# Substitutions in a minibinder against aspartate 1-decarboxylase

Target, bacterial aspartate 1-decarboxylase: MKHRTMLKSKIHRATVTQADLHYVGSLTIDTDLMKAADLLPGELVHVVDIDNGARLETYVIEGEPGSGVIGINGAAARLVHTGDLVIIIAYAQVTDDEVDGHRPQVVFVDGENRQVGTGHDPAQPQPEDHLPTGHTPNGTPGT

Starting binder: MAERVERLYRSAVRKGVRTPEQLEAFIANVAAALREAGDEFPSEEEEAEILRRLYERYRAEGYEPFLNAQ

The predicted pose of the binder on its target:
Amino acid sequence: MKHRTMLKSKIHRATVTQADLHYVGSLTIDTDLMKAADLLPGELVHVVDIDNGARLETYVIEGEPGSGVIGINGAAARLVHTGDLVIIIAYAQVTDDEVDGHRPQVVFVDGENRQVGTGHDPAQPQPEDHLPTGHTPNGTPGT
Amino acid sequence: MAERVERLYRSAVRKGVRTPEQLEAFIANVAAALREAGDEFPSEEEEAEILRRLYERYRAEGYEPFLNAQ
């Protein structure tokens, strides 16, 4: 039986709200976003900083629900800074039998890290999909 | 676009990018990171516009390797 590493969760282009070099290495995430993205405390995530290309791996800890917190803790704070945009990604081991039913949970957020949408994979936008780009800020029709 | 260029400028300066060659390498690394993350990379036109604005941003700050570029 083969296991495949599949995308499970993604929080797309969230804003880093705090960075604490001297705290234990971890990533603090607003618990409401964790639930939306199917992330559990202690879960391994990858973080990609889209402002500087930094890549790191860490584990998630709970942040205050509804706060919008995205906190980079520990040595990672030397690479990822407050105000940077990041992509937070989790993977799962999925058996061949589970692959066809596997659906990743992708969460889109606004500039205050409030959820504004979900999807299966931002790399597969539907034609005419309403993706948050540089022109989907405050005042987007349909919200 | 302006906010994205400013974010990239600040990040590049922080990382010690001081020449056009280093800036192109920096942007290439950012693009690679976005592709690895499954994010949509800017179109060729958008990437060229980002680089053009970054060159202007560096030139405006007086970084010597950019002052002679046209």

All structures and binding changes here are computational predictions, not measurements.

## S11G

Relative to the starting design, S11G makes the predicted interaction stronger. Ser11, in the binder's first helix, hydrogen-bonds to the backbone of target Asp51 and packs against target Asn52, while glycine only grazes them. Room beside this target loop may be worth more than the hydrogen bond. This variant becomes the working design.

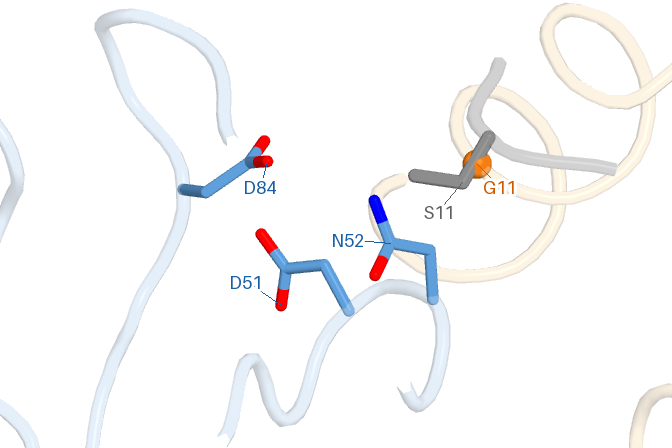
S11G near Asp51, Asn52 and Asp84, with the old side chain gray, the new residue orange and target residues blue. Only one of the repeated predictions is pictured each time, with dashes for its possible hydrogen bonds; the discussion ignores those that don't recur across predictions.

## E3S + R14L + A25E

E3S + R14L + A25E appears detrimental to predicted binding. Binder positions 3 and 25 make no steady contact before or after, and Leu14 packs on target His81 as arginine does. Binder Arg10 gains bonds to target Thr82 and Asp84, but binder Asn29 loses its hydrogen bond to target Arg55. The contacts do not single out a cause, and the variant is dropped.

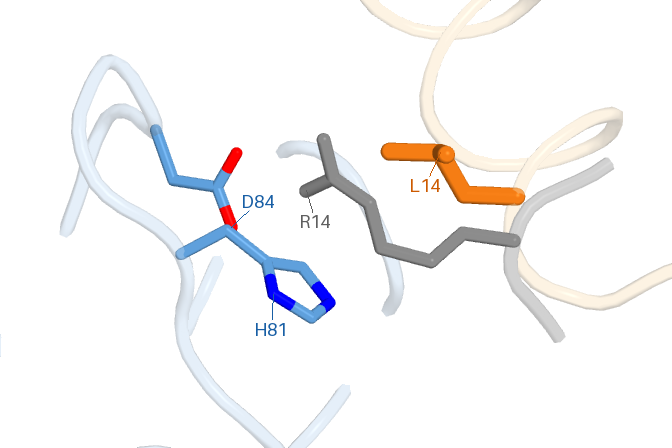
R14L with target His81 and Asp84.

## R7H + L34V + A37M

The R7H + L34V + A37M variant, modelled with the target, is seemingly a much weaker binder, with no reliable placement. In the working design, first-helix Arg7 forms a salt bridge with target Asp51, packs on Asp51 and Leu85, and hydrogen-bonds to the Gly83 backbone. Histidine is shorter and mostly neutral, so probably cannot do all this. Second-helix Leu34 and Ala37 pack on target Ile50 and Val48, respectively, and changing them may also contribute.

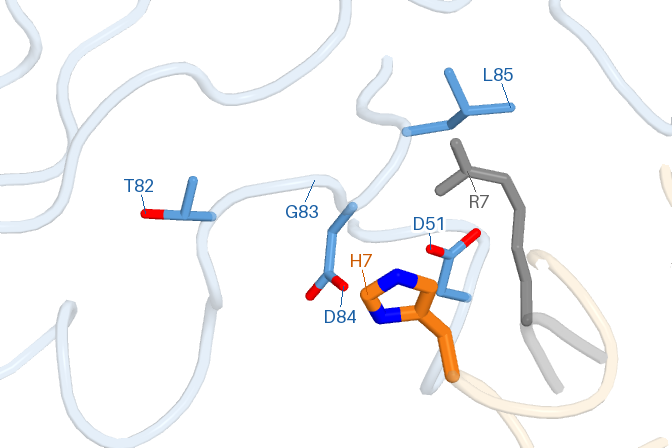
R7H among target Asp51, Gly83, Asp84 and Leu85.

## R14Y + E36D + A37I

R14Y + E36D + A37I is expected to lower affinity. Binder Tyr14 still packs on target His81, and Asp36 keeps the salt bridge to target Arg55. Ile37 extends alanine's packing from target Val48 to Ile87 and Ile89, but loses the backbone hydrogen bond to target Lys10. Binder Asn29 also lets go of Arg55, and binder Asp39 of target His12 and Arg13. These losses may outweigh the added packing, and nothing is kept.

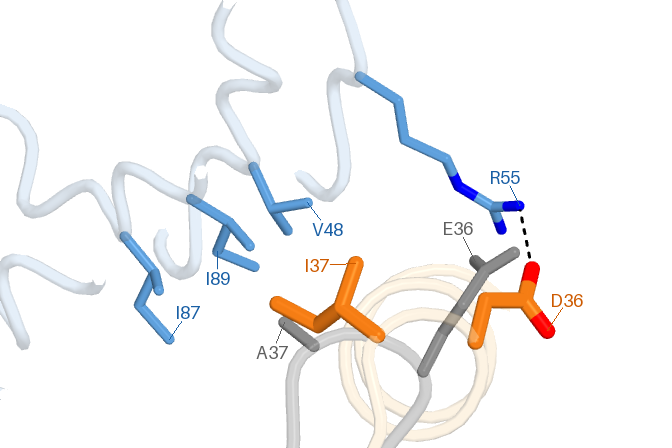
A37I and E36D with target Val48, Arg55, Ile87 and Ile89.

## R7E + F26M + G38N

For R7E + F26M + G38N, predicted affinity declines sharply, and the complex cannot be modelled with confidence. Glutamate at binder position 7 would face target Asp51 with a like charge, a plausible source of repulsion. The variant also replaces Phe26, which packs on target Asn52, and the loop residue Gly38, which brushes target Lys10 and Pro122, so the cause may be shared.

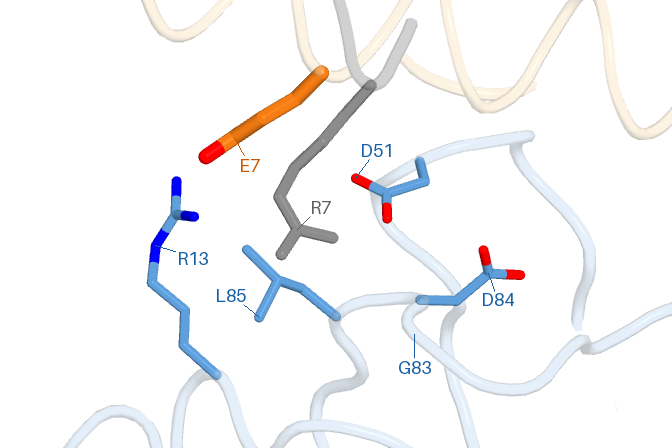
R7E with target Arg13, Asp51, Gly83, Asp84 and Leu85.

## E3R + R7V + N29A

Relative to the working design, E3R + R7V + N29A makes the predicted interaction far weaker, leaving no dependable binding mode. Valine cannot supply the polar bonds of binder Arg7, nor alanine the hydrogen bond from binder Asn29 to target Arg55. A new arginine at position 3, previously without steady contact, does not appear to compensate.

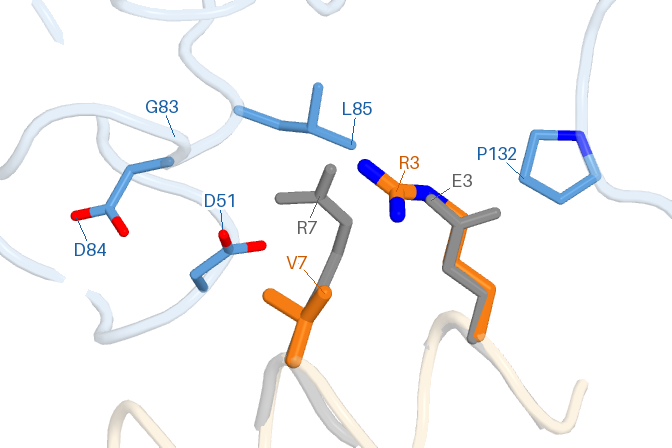
R7V and E3R overlaid on the working design's pose, with target Asp51, Gly83, Asp84, Leu85 and Pro132.

## R14L + A32I + A33E

R14L + A32I + A33E appears highly detrimental to predicted binding, and the binder's position becomes uncertain. Second-helix Ala33 lies against target Gly53 and Arg55, while Ala32 only skims Arg55. Glutamate could in principle pair with that arginine, but may be too large for the space at 33. This is a tentative reading, since position 32 and position 14, beside target His81, change too.

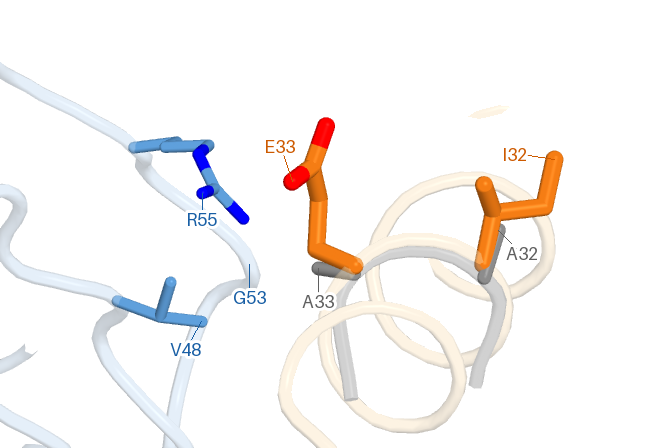
A33E and A32I with target Val48, Gly53 and Arg55.

## R14L + A31K + D39E

The R14L + A31K + D39E variant is seemingly a stronger binder in the model. In the loop after the second helix, Asp39 packs on target His12 and Ile87 and pairs with target Arg13. The longer glutamate keeps Ile87, hydrogen-bonds to His12 and forms its salt bridge with target Lys10 instead. Binder Leu14 retains the packing on target His81, and position 31 stays without steady contact.

As in the earlier R14L variant with a reliable pose, binder Arg10 gains a hydrogen bond to the target's Thr82 backbone and a salt bridge to Asp84. Credit cannot be divided from this result, and all three substitutions enter the working design.

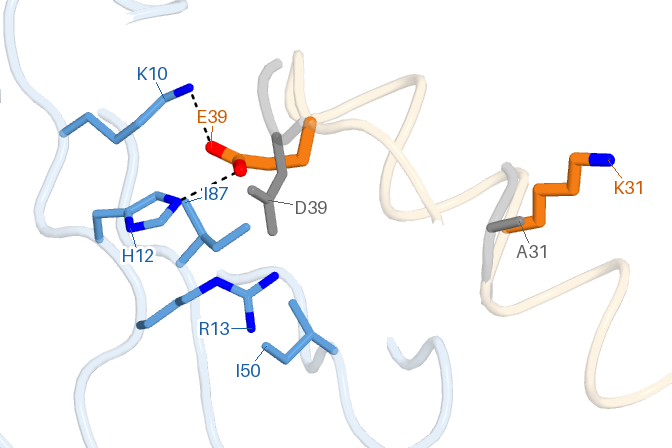
D39E and A31K with target Lys10, His12, Arg13, Ile50 and Ile87.

## L8Y

L8Y is expected to lower affinity greatly. First-helix Leu8 packs on target Asp51, and so does tyrosine. Elsewhere, binder Ala33 loses target Arg55 while Ala37 gains target Ile87. The larger ring may disturb the seating of the second helix, though these modest changes do not explain so large a drop.

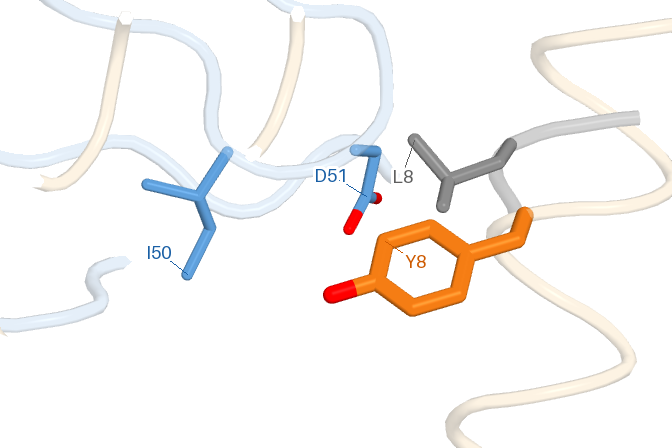
L8Y beside target Ile50 and Asp51.

## A32G

With A32G, predicted affinity shows no real departure from the working design. Both alanine and glycine at this second-helix position make only glancing contact with target Arg55, so the methyl group probably contributes little to the interface. Ala32 stays.

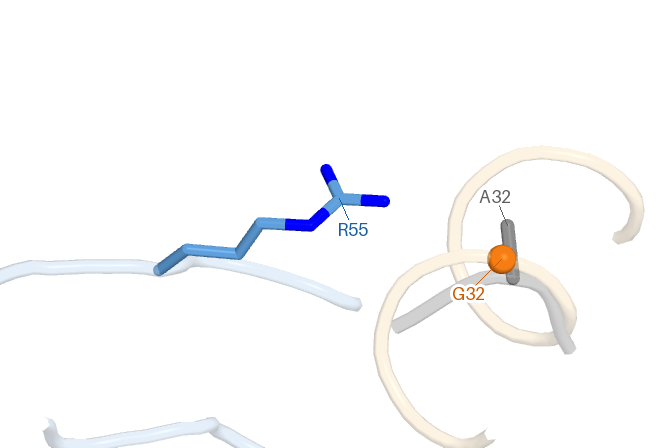
A32G near target Arg55.

## G11E

Relative to the working design, G11E makes the predicted interaction much weaker, with no trustworthy pose. Binder Gly11 sits close to target Asp51 and Asn52, where glutamate would add bulk and a negative charge near an aspartate. Together with glycine's advantage over serine, this suggests that the position needs to stay minimal.

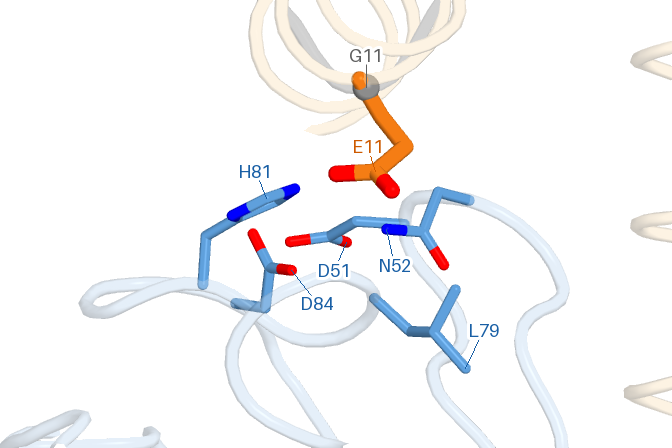
G11E overlaid on the working design's pose, with target Asp51, Asn52, Leu79, His81 and Asp84.

## R7Y

R7Y appears severely detrimental to predicted binding, and the binder finds no convincing placement. Tyrosine offers packing surface and a hydroxyl, but no positive charge for target Asp51. Made alone, this substitution supports the inference that arginine's charge and reach toward the target's Gly83 backbone help anchor the first helix.

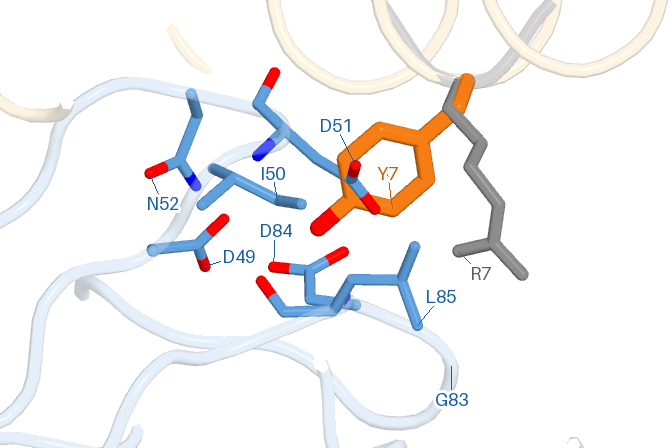
R7Y overlaid on the working design's pose, with target Asp51, Gly83, Asp84 and Leu85.

## L8A

The L8A variant is seemingly a far weaker binder, and its modelled complex is unreliable. Alanine removes most of the side chain that packs on target Asp51. Since tyrosine also fares badly, leucine's size and shape probably matter, whether against the target or in supporting the binder's own helices.

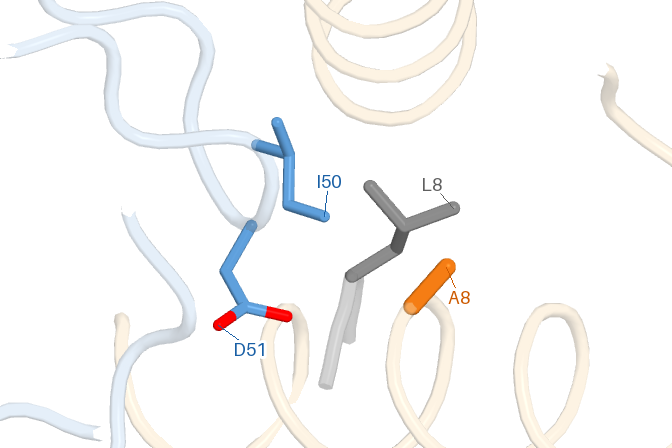
L8A beside target Ile50 and Asp51.

## Y9A + K15M + A28D

Y9A + K15M + A28D is expected to lower affinity. First-helix Lys15 hydrogen-bonds to the backbone of target Asn52, whereas methionine packs on that residue. Binder positions 9 and 28 have no steady contact in either form, yet the pose shifts. Binder Glu39 trades target Lys10 for Arg13, Ala37 trades target Val48 for Ile87, and Ala33 loses target Arg55. The shift may account for the decline, but no single substitution can be blamed.

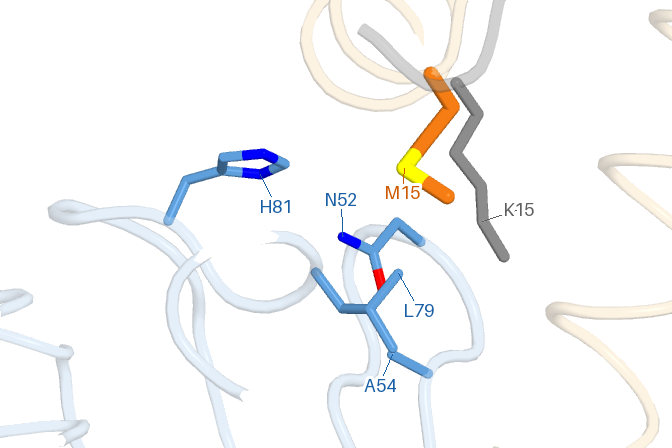
K15M with target Asn52, Ala54, Leu79 and His81.

## R7Q + L8F + E36W

For R7Q + L8F + E36W, predicted affinity falls steeply, and no credible pose emerges. Glutamine removes the charge that binder Arg7 offers target Asp51, and phenylalanine puts a ring where Leu8 packs on that residue. Tryptophan cannot form the salt bridge from binder Glu36 to target Arg55. Any of these could be costly, and positions 7 and 8 are already sensitive on their own.

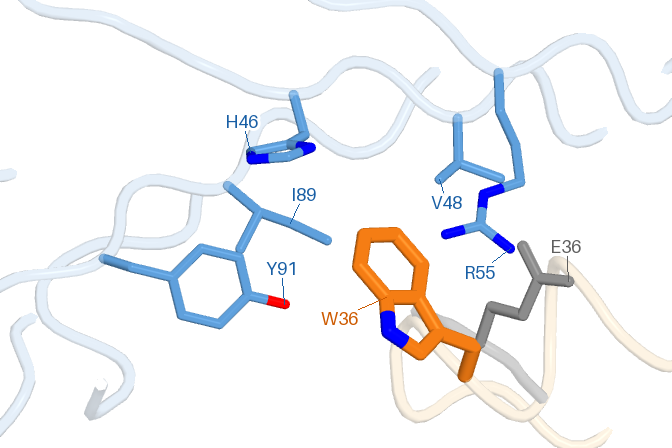
E36W with target His46, Val48, Arg55, Ile89 and Tyr91.

## E39D

Relative to the working design, E39D makes the predicted interaction far weaker. Restoring the shorter aspartate keeps the charge and the packing on target Ile87, but moves the salt bridge from target Lys10 to Arg13. The hydrogen bond to target His12 gives way to packing. The pose shifts, and binder Lys15 loses its bond to target Asn52. Glutamate's extra reach therefore seems important, and Glu39 stays.

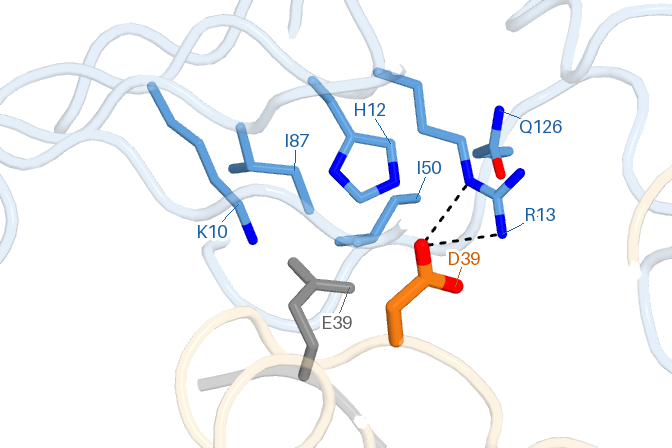
E39D with target Lys10, His12, Arg13 and Ile87.

## K15M + A37I + E40P

K15M + A37I + E40P appears beneficial to predicted binding. Binder Met15 exchanges lysine's hydrogen bond for packing on target Asn52 and Leu79. Ile37 gives up the backbone bond to target Lys10 but covers Val48, Ile87 and Ile89, a hydrophobic strand surface that suits a branched aliphatic side chain. Loop position 40 has no steady contact either way, and binder Glu39 loses its hydrogen bond to target His12.

Added nonpolar packing is a plausible explanation, although K15M and A37I each also occur in a variant that fares worse, so context seems to matter. All three are carried into the working design.

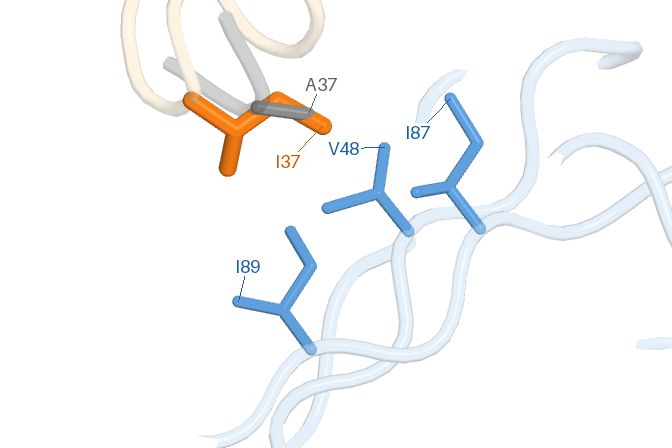
A37I against target Val48, Ile87 and Ile89.

## R10S + I37L + E39W

The R10S + I37L + E39W variant is seemingly a much weaker binder, with no well-defined pose in the model. Serine lacks the reach and charge of binder Arg10 toward target Thr82 and Asp84, and tryptophan cannot pair with target Lys10 as Glu39 does. Leucine alters the shape resting on target Val48, Ile87 and Ile89. The effects cannot be separated, and none is kept.

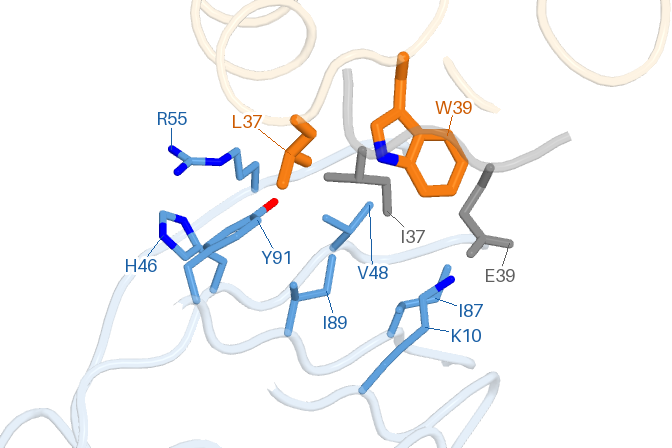
I37L and E39W with target Lys10, Val48, Ile87 and Ile89.

## The resulting design

The best design overall carries S11G + R14L + K15M + A31K + A37I + D39E + E40P. It is predicted to bind far better than the start, with a confidently modelled interface.

Final binder: MAERVERLYRGAVLMGVRTPEQLEAFIANVKAALREIGEPFPSEEEEAEILRRLYERYRAEGYEPFLNAQ

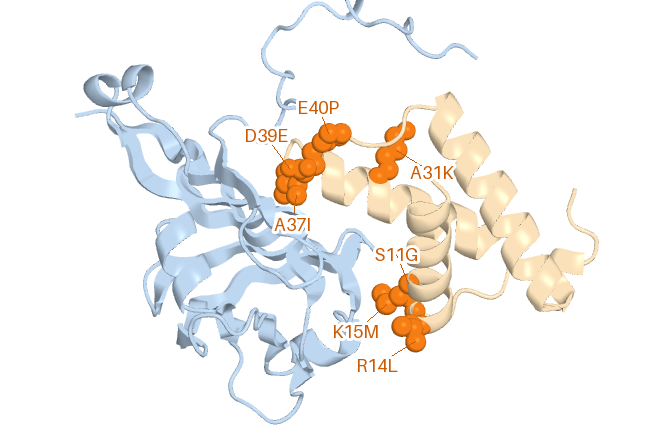
The final complex, with the target pale blue, the binder pale orange and side chains that differ from the start as orange spheres.

## What this target wants from a binder

On the first helix, the predictions favor arginine at 7 for target Asp51, Gly83 and Leu85, leucine at 8 against Asp51, and glycine at 11 beside Asp51 and Asn52. In the following part of the binder, they favor glutamate at loop position 39, long enough to reach target Lys10 while resting on Ile87. Single substitutions support each of these choices.

Other preferences rest on combined changes and modelled contacts. Binder Arg10 engages target Thr82 and Asp84, while nonpolar Leu14 and Met15 cover target His81, Asn52 and Leu79. On the second helix, Phe26, Val30 and Leu34 pack on target Asn52 and Ile50, a small Ala33 lies against Gly53, and Ile37 covers Val48, Ile87 and Ile89. Binder Asn29 and Glu36 provide polar partners for target Arg55.

The predictions argue against replacing Arg7, making position 8 much smaller or aromatic, adding bulk or negative charge at 11, and shortening Glu39. Keeping the charge or the nearest contact is not always enough, as side-chain length and shape also seem to set how the binder sits.